Designing a minibinder against RecX

This site on the regulatory protein RecX poses a problem of mixed chemistry. Its helices present aromatic rings close to acidic, basic and hydroxyl side chains, so a binder meets greasy and polar surface within a small area. The structures and binding changes described here are all computed, not measured.

Target sequence: MADEVLSRFEEVGLINDSAFADAWVESRHHGRGLARRALARELRTKGVDSALIDEAVAQLDSEQEEATARELVARKLRSTRGLDRDKRLRRLAGMLARKGYPEGMALRVVRQALEGEDTEGLEDEGY

Starting minibinder, 92 residues: MSFRERLIAEVRDLLEHLSDEDTRNESVPVSRRELRTILREIYRAVGSQQARWLEEAKIEESDPSSPVVVLTPPDRKLLRVFFRGILKRLEQ

Here is the predicted structure of the unmutated complex.
């Protein structure tokens, strides 16, 4: 990296702001499970410039978001077993919605997790 | 030693701790009080809004009864980026 060329007073500040926003997004996504929509709202509330927000959240793609959503659901799946299926779906999808996941992805991920739970029981039977 | 010189030394020490290659893929605990103090001192020294955001995210959102904040590898990267930028501002 050409840090020396970019170390002029104003350029260093701009690069550090961009690098900070990028690292912030990575930290918050992995630490709190926030999807791009929630990360953008968080940065907007803090007054970050919209162009910088767009650049920072673009580092996440739908594949990374979906992987995180699956992990979040997997961690809570067992704790919802006392609820009927409709309540499980609403609770798990609601958790993803509050973290900024699109509704279609959230419902798909939760349905797949519930179905995988049933299938795992059958697969253990012997082959 | 002046306030600014002490702050530079504290930031360098913590940055080195967060940059340890032997533990780069591990979460590390840091003193909650020391992290809060260094972030507040940075804010006083240079007015960094990023210091305030980090205090909110790592101190205010963490368990207040715990003497440590556990920093995951992404958290360590975030703080390294921040502290490097702060050192450049403090050393100007």
């Amino acid at each position: 990296m050409a840090d020396e060329v970019l170390s002029r007073f104003e350029e260093v500040g701009l690069i550090n702001d961009s690098a900070f926003a990028d690292a912030w997004v990575e930290s918050r996504h992995h630490g709190r499970g926030l999807a791009r929509r929630a990360l953008a709202r968080e940065l907007r509330t803090k007054g970050v410039d919209s162009a910088l927000i767009d650049e920072a959240v673009a580092q996440l793609d739908s594949e990374q978001e979906e992987a995180t959503a699956r992990e979040l659901v997997a961690r809570k799946l067992r704790s919802t077993r006392g609820l009927d299926r409709d309540k499980r779906l609403r609770r798990l999808a609601g958790m993803l919605a509050r973290k900024g996941y699109p509704e279609g992805m959230a419902l798909r991920v939760v349905r797949q997790a519930l179905e995988g739970e049933d299938t795992e029981g059958l697969e253990d039977e012997g082959y | 030693m002046s306030f600014r010189e002490r702050l530079i030394a504290e930031v360098r020490d913590l940055l080195e701790h967060l940059s340890d290659e032997d533990t780069r893929n591990e979460s590390v605990p840091v003193s909650r009080r020391e992290l809060r103090t260094i972030l507040r001192e940075i804010y006083r020294a240079v007015g960094s809004q990023q210091a305030r955001w980090l205090e909110e995210a790592k101190i205010e959102e963490s368990d207040p009864s715990s003497p440590v904040v556990v920093l995951t590898p992404p958290d360590r990267k975030l703080l390294r980026v921040f502290f490097r930028g702060i050192l450049k501002r403090l050393e100007q």

The binder docks mainly through helices 3 and 4. Its Gln50, Trp53, Leu54, Leu78 and Phe82 gather around target Phe20, while its Trp53, Ala57 and Leu78 meet target Trp24. Salt bridges and hydrogen bonds border this patch. Each trial edits the parent sequence, meaning the best design so far, and is compared with it. Edited residues always belong to the binder.

Trial 1. If we introduce Val81Pro, the prediction is much looser binding. Val81 in helix 4 rests against target Ala19, and the variant has no reliable docked position. Proline lacks the backbone amide hydrogen that a helix uses, so it probably distorts the helix as well as changing this contact.

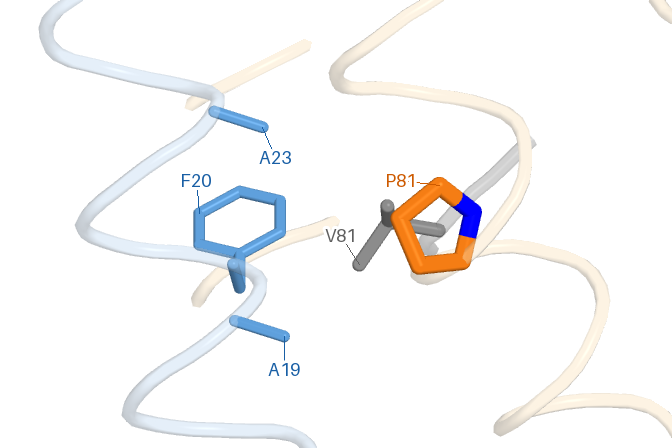
Val81Pro laid onto the parent pose, with the old side chain gray, the new one orange, and target Ala19, Phe20 and Ala23 blue. Dashes in these pictures mark polar contacts in a single prediction; the text follows the consensus of the predictions, so the two can differ.

Trial 2. The Asp75Asn + Phe82Trp + Gln92Ile substitutions sharply reduce predicted affinity. In the parent sequence, Asp75 hydrogen-bonds to target Ser27, Phe82 lies against target Phe20, and the terminal Gln92 makes no lasting contact. The variant cannot be placed with confidence. A weaker hydrogen bond or an oversized ring could be responsible, but their effects cannot be separated.

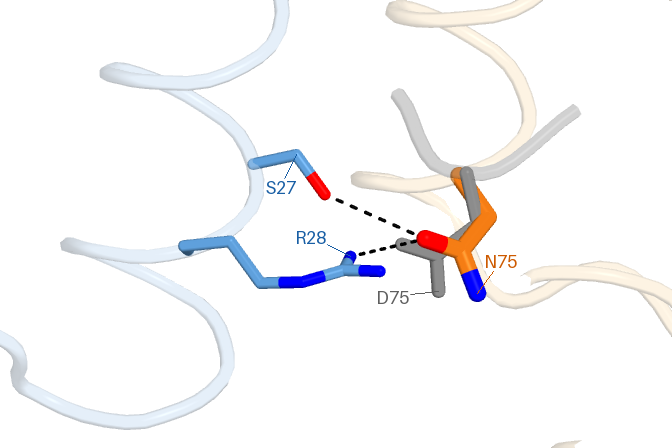
Asp75Asn beside target Ser27 and Arg28.

Trial 3. Put simply, Ala57Val + Val81Thr + Phe82Val is expected to make the binder stick far less tightly. The original residues touch target Trp24, Ala19 and Phe20, respectively, and no convincing complex forms with their replacements. Added bulk at 57, a hydroxyl at 81 and a missing ring at 82 could each upset the nonpolar fit.

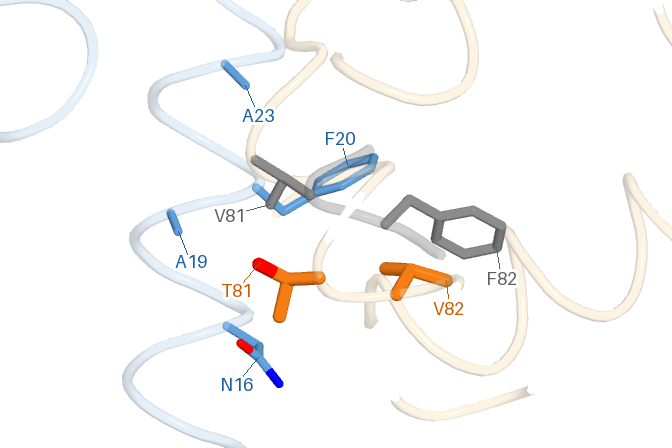
Val81Thr + Phe82Val laid onto the parent pose, with target Asn16, Ala19, Phe20 and Ala23.

Trial 4. Val70Glu is a predicted gain for binding. Position 70 lies on strand 2, where neither valine nor glutamate keeps a steady hold on the target, so the contacts do not explain why a charge helps. Val70Glu enters the parent sequence.

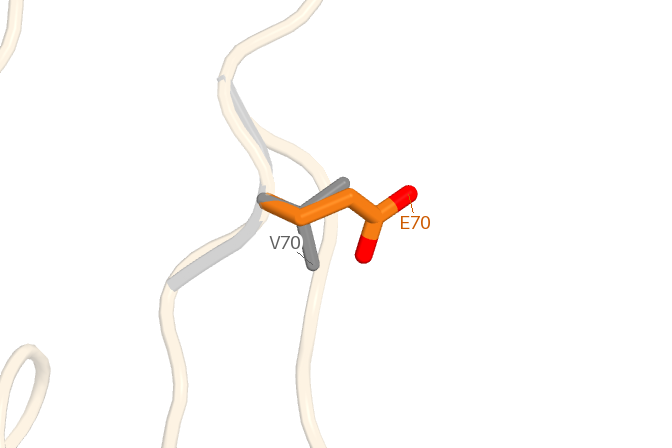
Val70Glu, with the old binder laid onto the new pose and no target residue close enough to draw.

Trial 5. With Glu56Lys + Ala57Ile + Asp75Ile, we see much looser modelled binding. Glu56 in helix 3 forms a salt bridge with target Lys46, Ala57 sits against target Trp24, and Asp75 bonds to target Ser27. The variant's placement is uncertain. Charge repulsion, crowding and loss of a hydrogen-bond acceptor are all plausible causes.

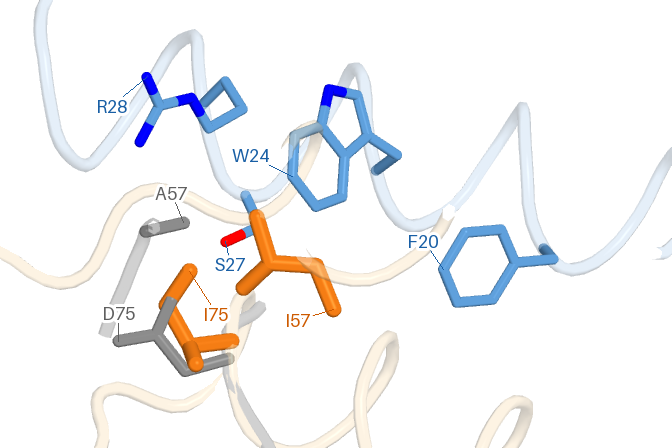
Ala57Ile + Asp75Ile laid onto the parent pose, with target Phe20, Trp24, Ser27 and Arg28.

Trial 6. The Phe82Ile substitution greatly reduces computed affinity. It removes the helix 4 ring that meets target Phe20, and the binder no longer docks reliably. Isoleucine is also hydrophobic, which suggests that this position depends on the particular reach and flat shape of phenylalanine.

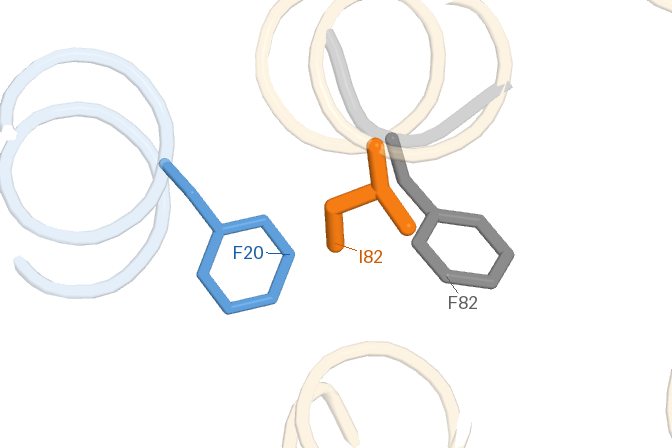
Phe82Ile laid onto the parent pose, beside target Phe20.

Trial 7. Ser48Tyr + Glu56Ala + Pro74Asn makes the binder stick much less tightly in the prediction. Loop residue Ser48 only grazes target Val12, Glu56 pairs with target Lys46, and Pro74 in helix 4 nestles against target Glu26, Ser27 and His30. No dependable pose emerges. Losing the salt bridge or the proline's compact fit may matter, though the bulky tyrosine cannot be excluded.

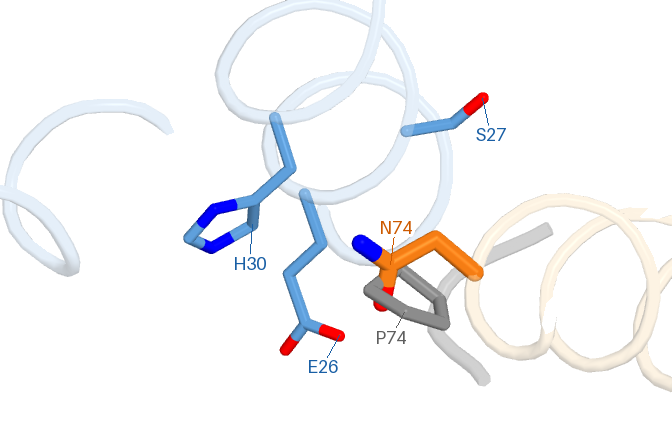
Pro74Asn beside target Glu26, Ser27 and His30.

Trial 8. Glu61Leu is a large loss for predicted binding. Glu61 in helix 3 forms salt bridges with target Arg28 and Arg32, whereas the leucine variant finds no well-defined position. A hydrocarbon side chain cannot balance these positive charges, which is the likely cause.

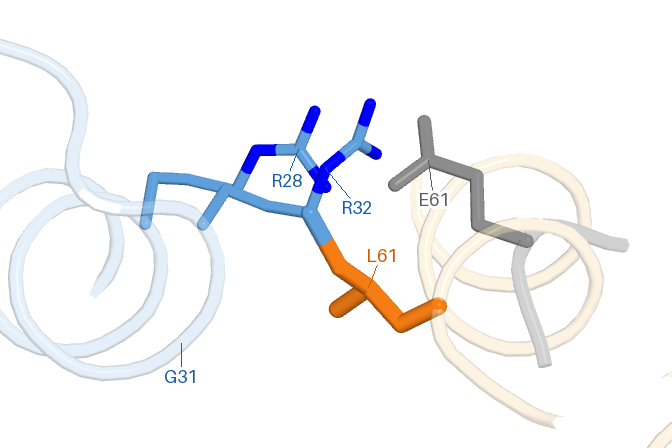
Glu61Leu beside target Arg28, Gly31 and Arg32.

Trial 9. If we introduce Val46Ala + Lys77Ala + Arg89Tyr, computed binding stays about steady. In helix 4, Lys77 loses its salt bridge with target Glu26, and the alanine just brushes target Ala23. Position 89 trades a hydrogen bond to the backbone of target Glu10 for packing against target Val12. Ala46 in helix 2 also meets that valine, where Val46 has no stable contact, and binder Ile86 gains contact with target Ile15. New nonpolar packing may offset the polar losses. The edits are not kept.

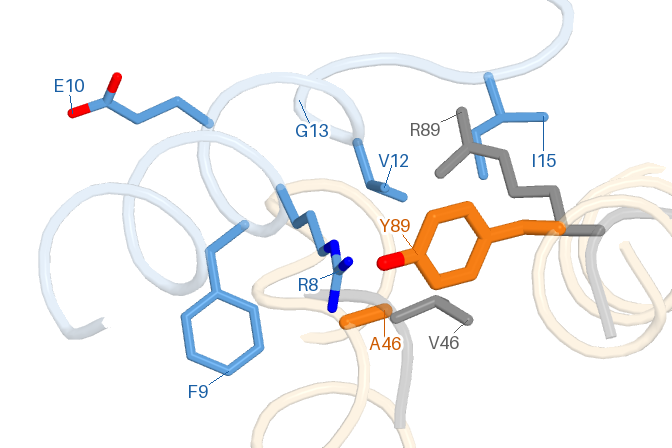
Arg89Tyr + Val46Ala near target Glu10, Val12 and Ile15.

Trial 10. The Ala57Phe + Lys58Tyr + Phe82Arg substitutions strongly reduce expected affinity. Ala57 and Phe82 contact target Trp24 and Phe20, respectively, and Lys58 in helix 3 hydrogen-bonds to target Ser27. The new complex is too uncertain to interpret. Large rings may crowd the interface, and arginine brings a charge to a nonpolar patch, but no edit is isolated.

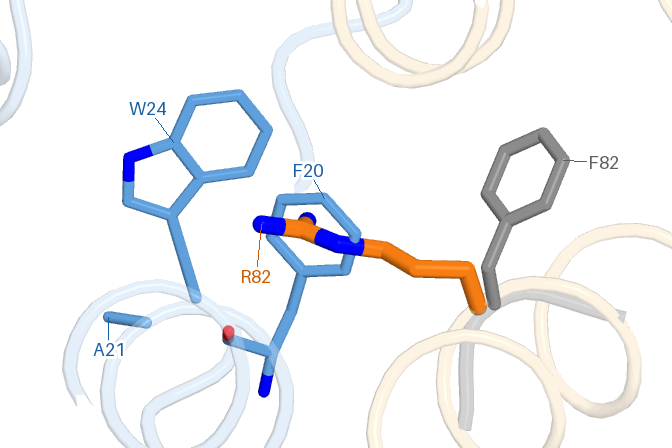
Phe82Arg laid onto the parent pose, with target Phe20, Ala21 and Trp24.

Trial 11. Put simply, Glu61Trp is predicted to make the binder hold on far more weakly. The carboxylate that pairs with target Arg28 and Arg32 is removed, and docking becomes unreliable. Tryptophan can stack against arginine, yet it fares badly here just as leucine does, pointing to a need for negative charge.

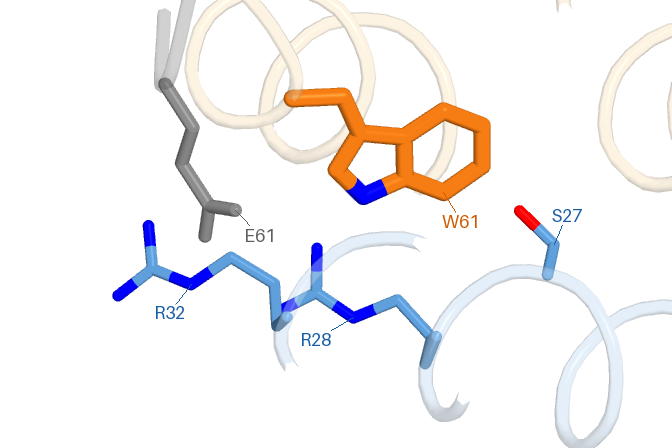
Glu61Trp laid onto the parent pose, with target Ser27, Arg28 and Arg32.

Trial 12. Gln50Phe is a heavy loss for modelled binding. Gln50 in helix 3 leans on target Phe20, and the variant yields no trustworthy pose. Another ring might seem a natural partner for that residue, but the position may call for a slimmer side chain with a polar tip.

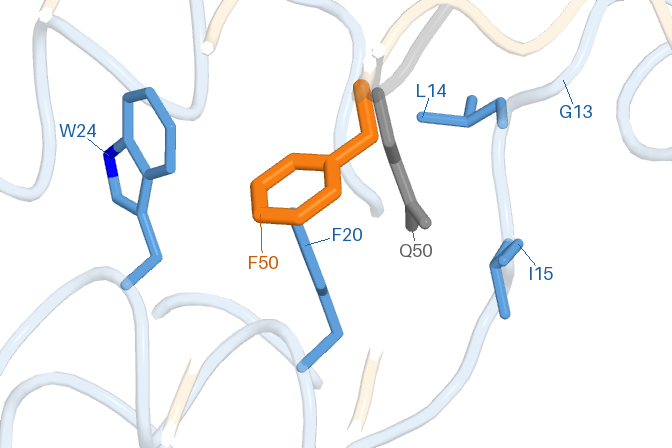
Gln50Phe laid onto the parent pose, near target Leu14, Ile15, Phe20 and Trp24.

Trial 13. With Arg89Glu, we see essentially steady predicted binding. The hydrogen bond from Arg89 to the backbone of target Glu10 disappears, and glutamate makes no lasting contact in its place. That bond appears dispensable, in keeping with trial 9. The parent sequence retains Arg89.

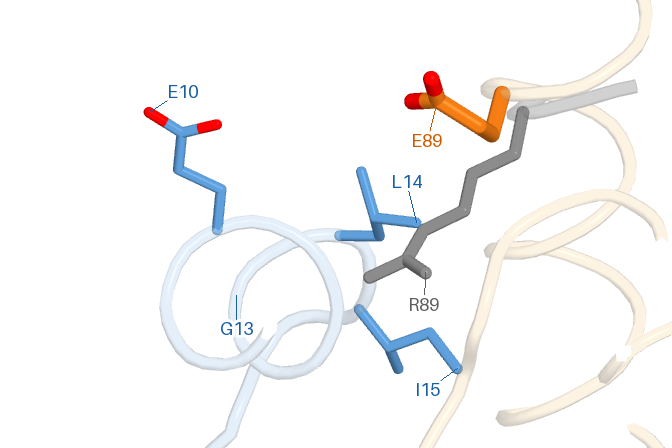
Arg89Glu near target Glu10, Gly13, Leu14 and Ile15.

Trial 14. The Asp75Gly substitution severely reduces modelled affinity. Asp75 in helix 4 hydrogen-bonds to target Ser27, which glycine scarcely reaches. The binder shifts, and its Lys58 also loses its bond to that serine. Aspartate probably anchors a small polar network, consistent with the losses in the combined trials that put asparagine or isoleucine here.

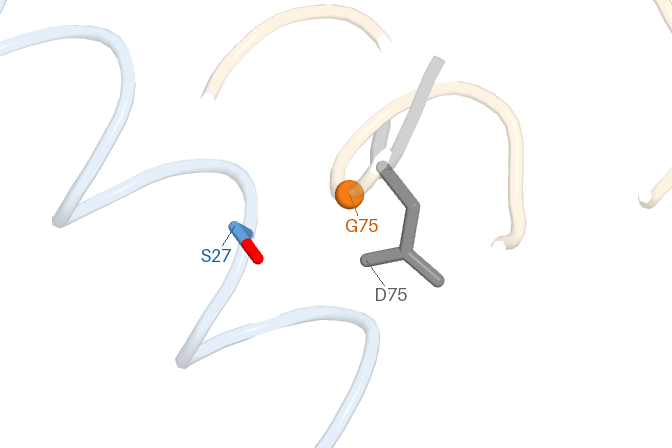
Asp75Gly beside target Ser27.

Trial 15. Glu34Arg is expected to make the binder stick more tightly. This charge reversal lies in helix 2, and neither side chain has a persistent target contact. A longer-range electrostatic effect is possible, but the contacts offer no explanation. Glu34Arg joins Val70Glu in the parent sequence.

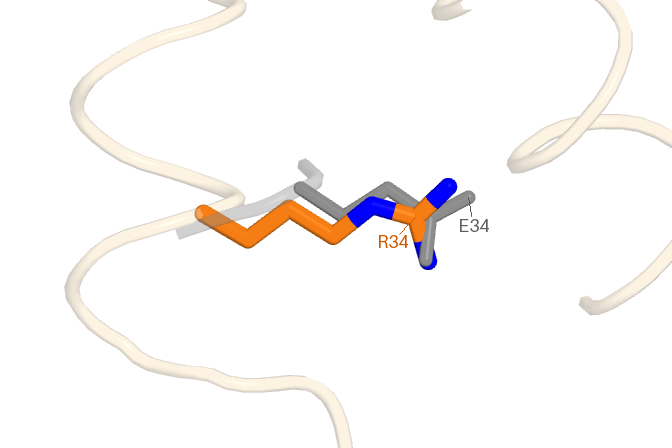
Glu34Arg, with no target residue close enough to draw.

Trial 16. Val81Ala is a major loss for computed binding. In the current parent sequence, Val81 covers target Ala19 and Phe20, while alanine only skims target Asn16. Binder Phe82 also loses contact with target Phe20, and binder Trp53 with target Val48. Since alanine suits helices well, the likely problem is missing nonpolar bulk that supports the neighbouring packing.

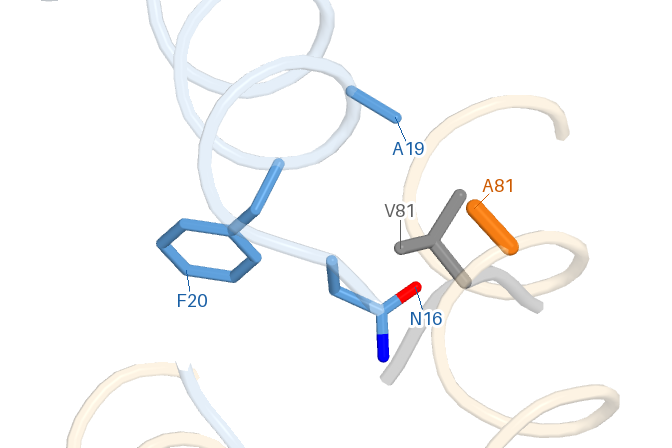
Val81Ala beside target Asn16, Ala19 and Phe20.

Trial 17. The Arg84Thr substitution is roughly neutral for predicted affinity. Although position 84 belongs to helix 4, neither residue engages the target consistently, which probably explains why its length and charge can change. The edit is not carried forward.

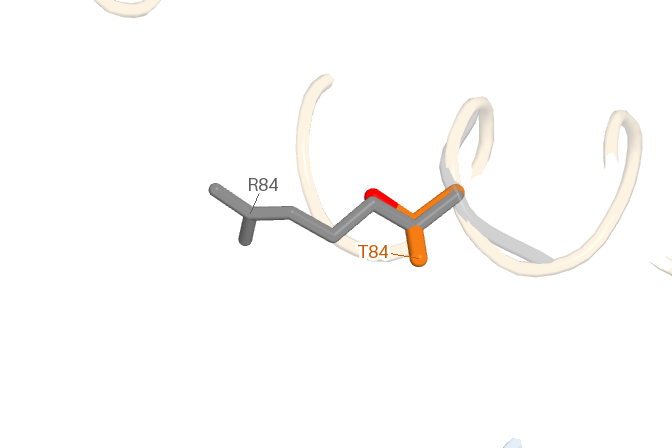
Arg84Thr, with no target residue near enough to show.

Trial 18. Put simply, Gln50Ile makes the modelled binder stick far less tightly. Isoleucine still touches target Phe20, but the pose moves: binder Trp53, Leu54 and Ala57 lose their contacts with target Val48, Phe20 and Trp24, respectively. Branching near the backbone may displace helix 3. Together with Gln50Phe, this suggests that glutamine's flexibility or polarity matters more than added hydrophobicity.

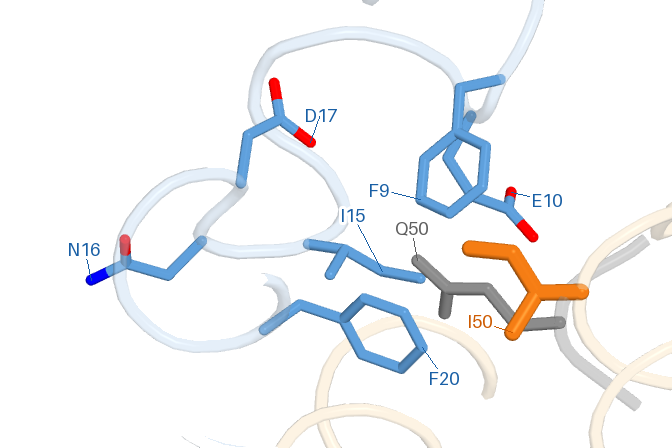
Gln50Ile near target Ile15, Asn16, Asp17 and Phe20.

Trial 19. Ala45Glu + Thr72Ser + Arg76Lys is a gain for predicted binding. Position 45 in helix 2 and position 76 in helix 4 have no steady target contact before or after. Loop residue Thr72 has none either, but serine there lightly touches target His30. Binder Glu61 also gains a backbone hydrogen bond with target Arg32. A subtle improvement in seating may be responsible, though no single edit can take the credit. All three are kept.

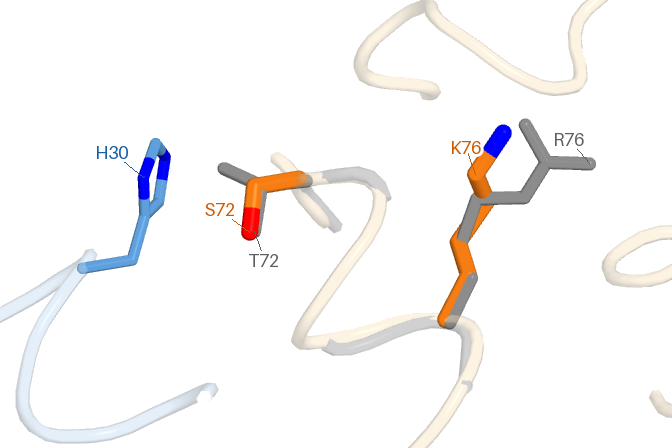
Thr72Ser + Arg76Lys near target His30.

The best design overall carries Glu34Arg + Ala45Glu + Val70Glu + Thr72Ser + Arg76Lys. It is predicted to bind far better than the starting design, and its interface is modelled with confidence.

Final sequence: MSFRERLIAEVRDLLEHLSDEDTRNESVPVSRRRLRTILREIYREVGSQQARWLEEAKIEESDPSSPVVELSPPDKKLLRVFFRGILKRLEQ

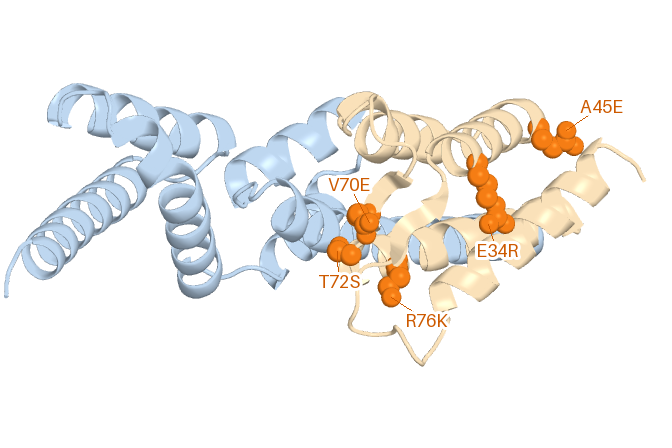
The final complex, with the target pale blue, the binder pale orange, and side chains that differ from the start as orange spheres.

For this target, the predictions favor a closely fitted nonpolar surface around target Phe20 and Trp24. The clearest preferences are for phenylalanine at binder position 82, valine's bulk at 81 and a flexible, polar glutamine at 50. Binder Trp53, Leu54 and Leu78 complete the patch but are never varied. The small Ala57, and Pro74 farther along the site, change only alongside other residues, so the case for keeping them is less direct.

Around that patch, the predictions favor an acidic side chain at binder position 61, facing target Arg28 and Arg32, and aspartate at 75, sharing target Ser27 with binder Lys58. The salt bridge from binder Glu56 to target Lys46 is worth preserving, though neither Glu56 nor Lys58 is tested alone. Binder positions 84 and 89 tolerate the changes tried, as does 77 within a combined edit.

The changes to avoid are proline or alanine at 81, isoleucine at 82, glycine at 75 and hydrophobic replacements at 50 or 61. Every predicted gain comes from positions with no steady target contact beforehand, so the predictions favor keeping the central contacts intact and exploring polar or charged residues outside them.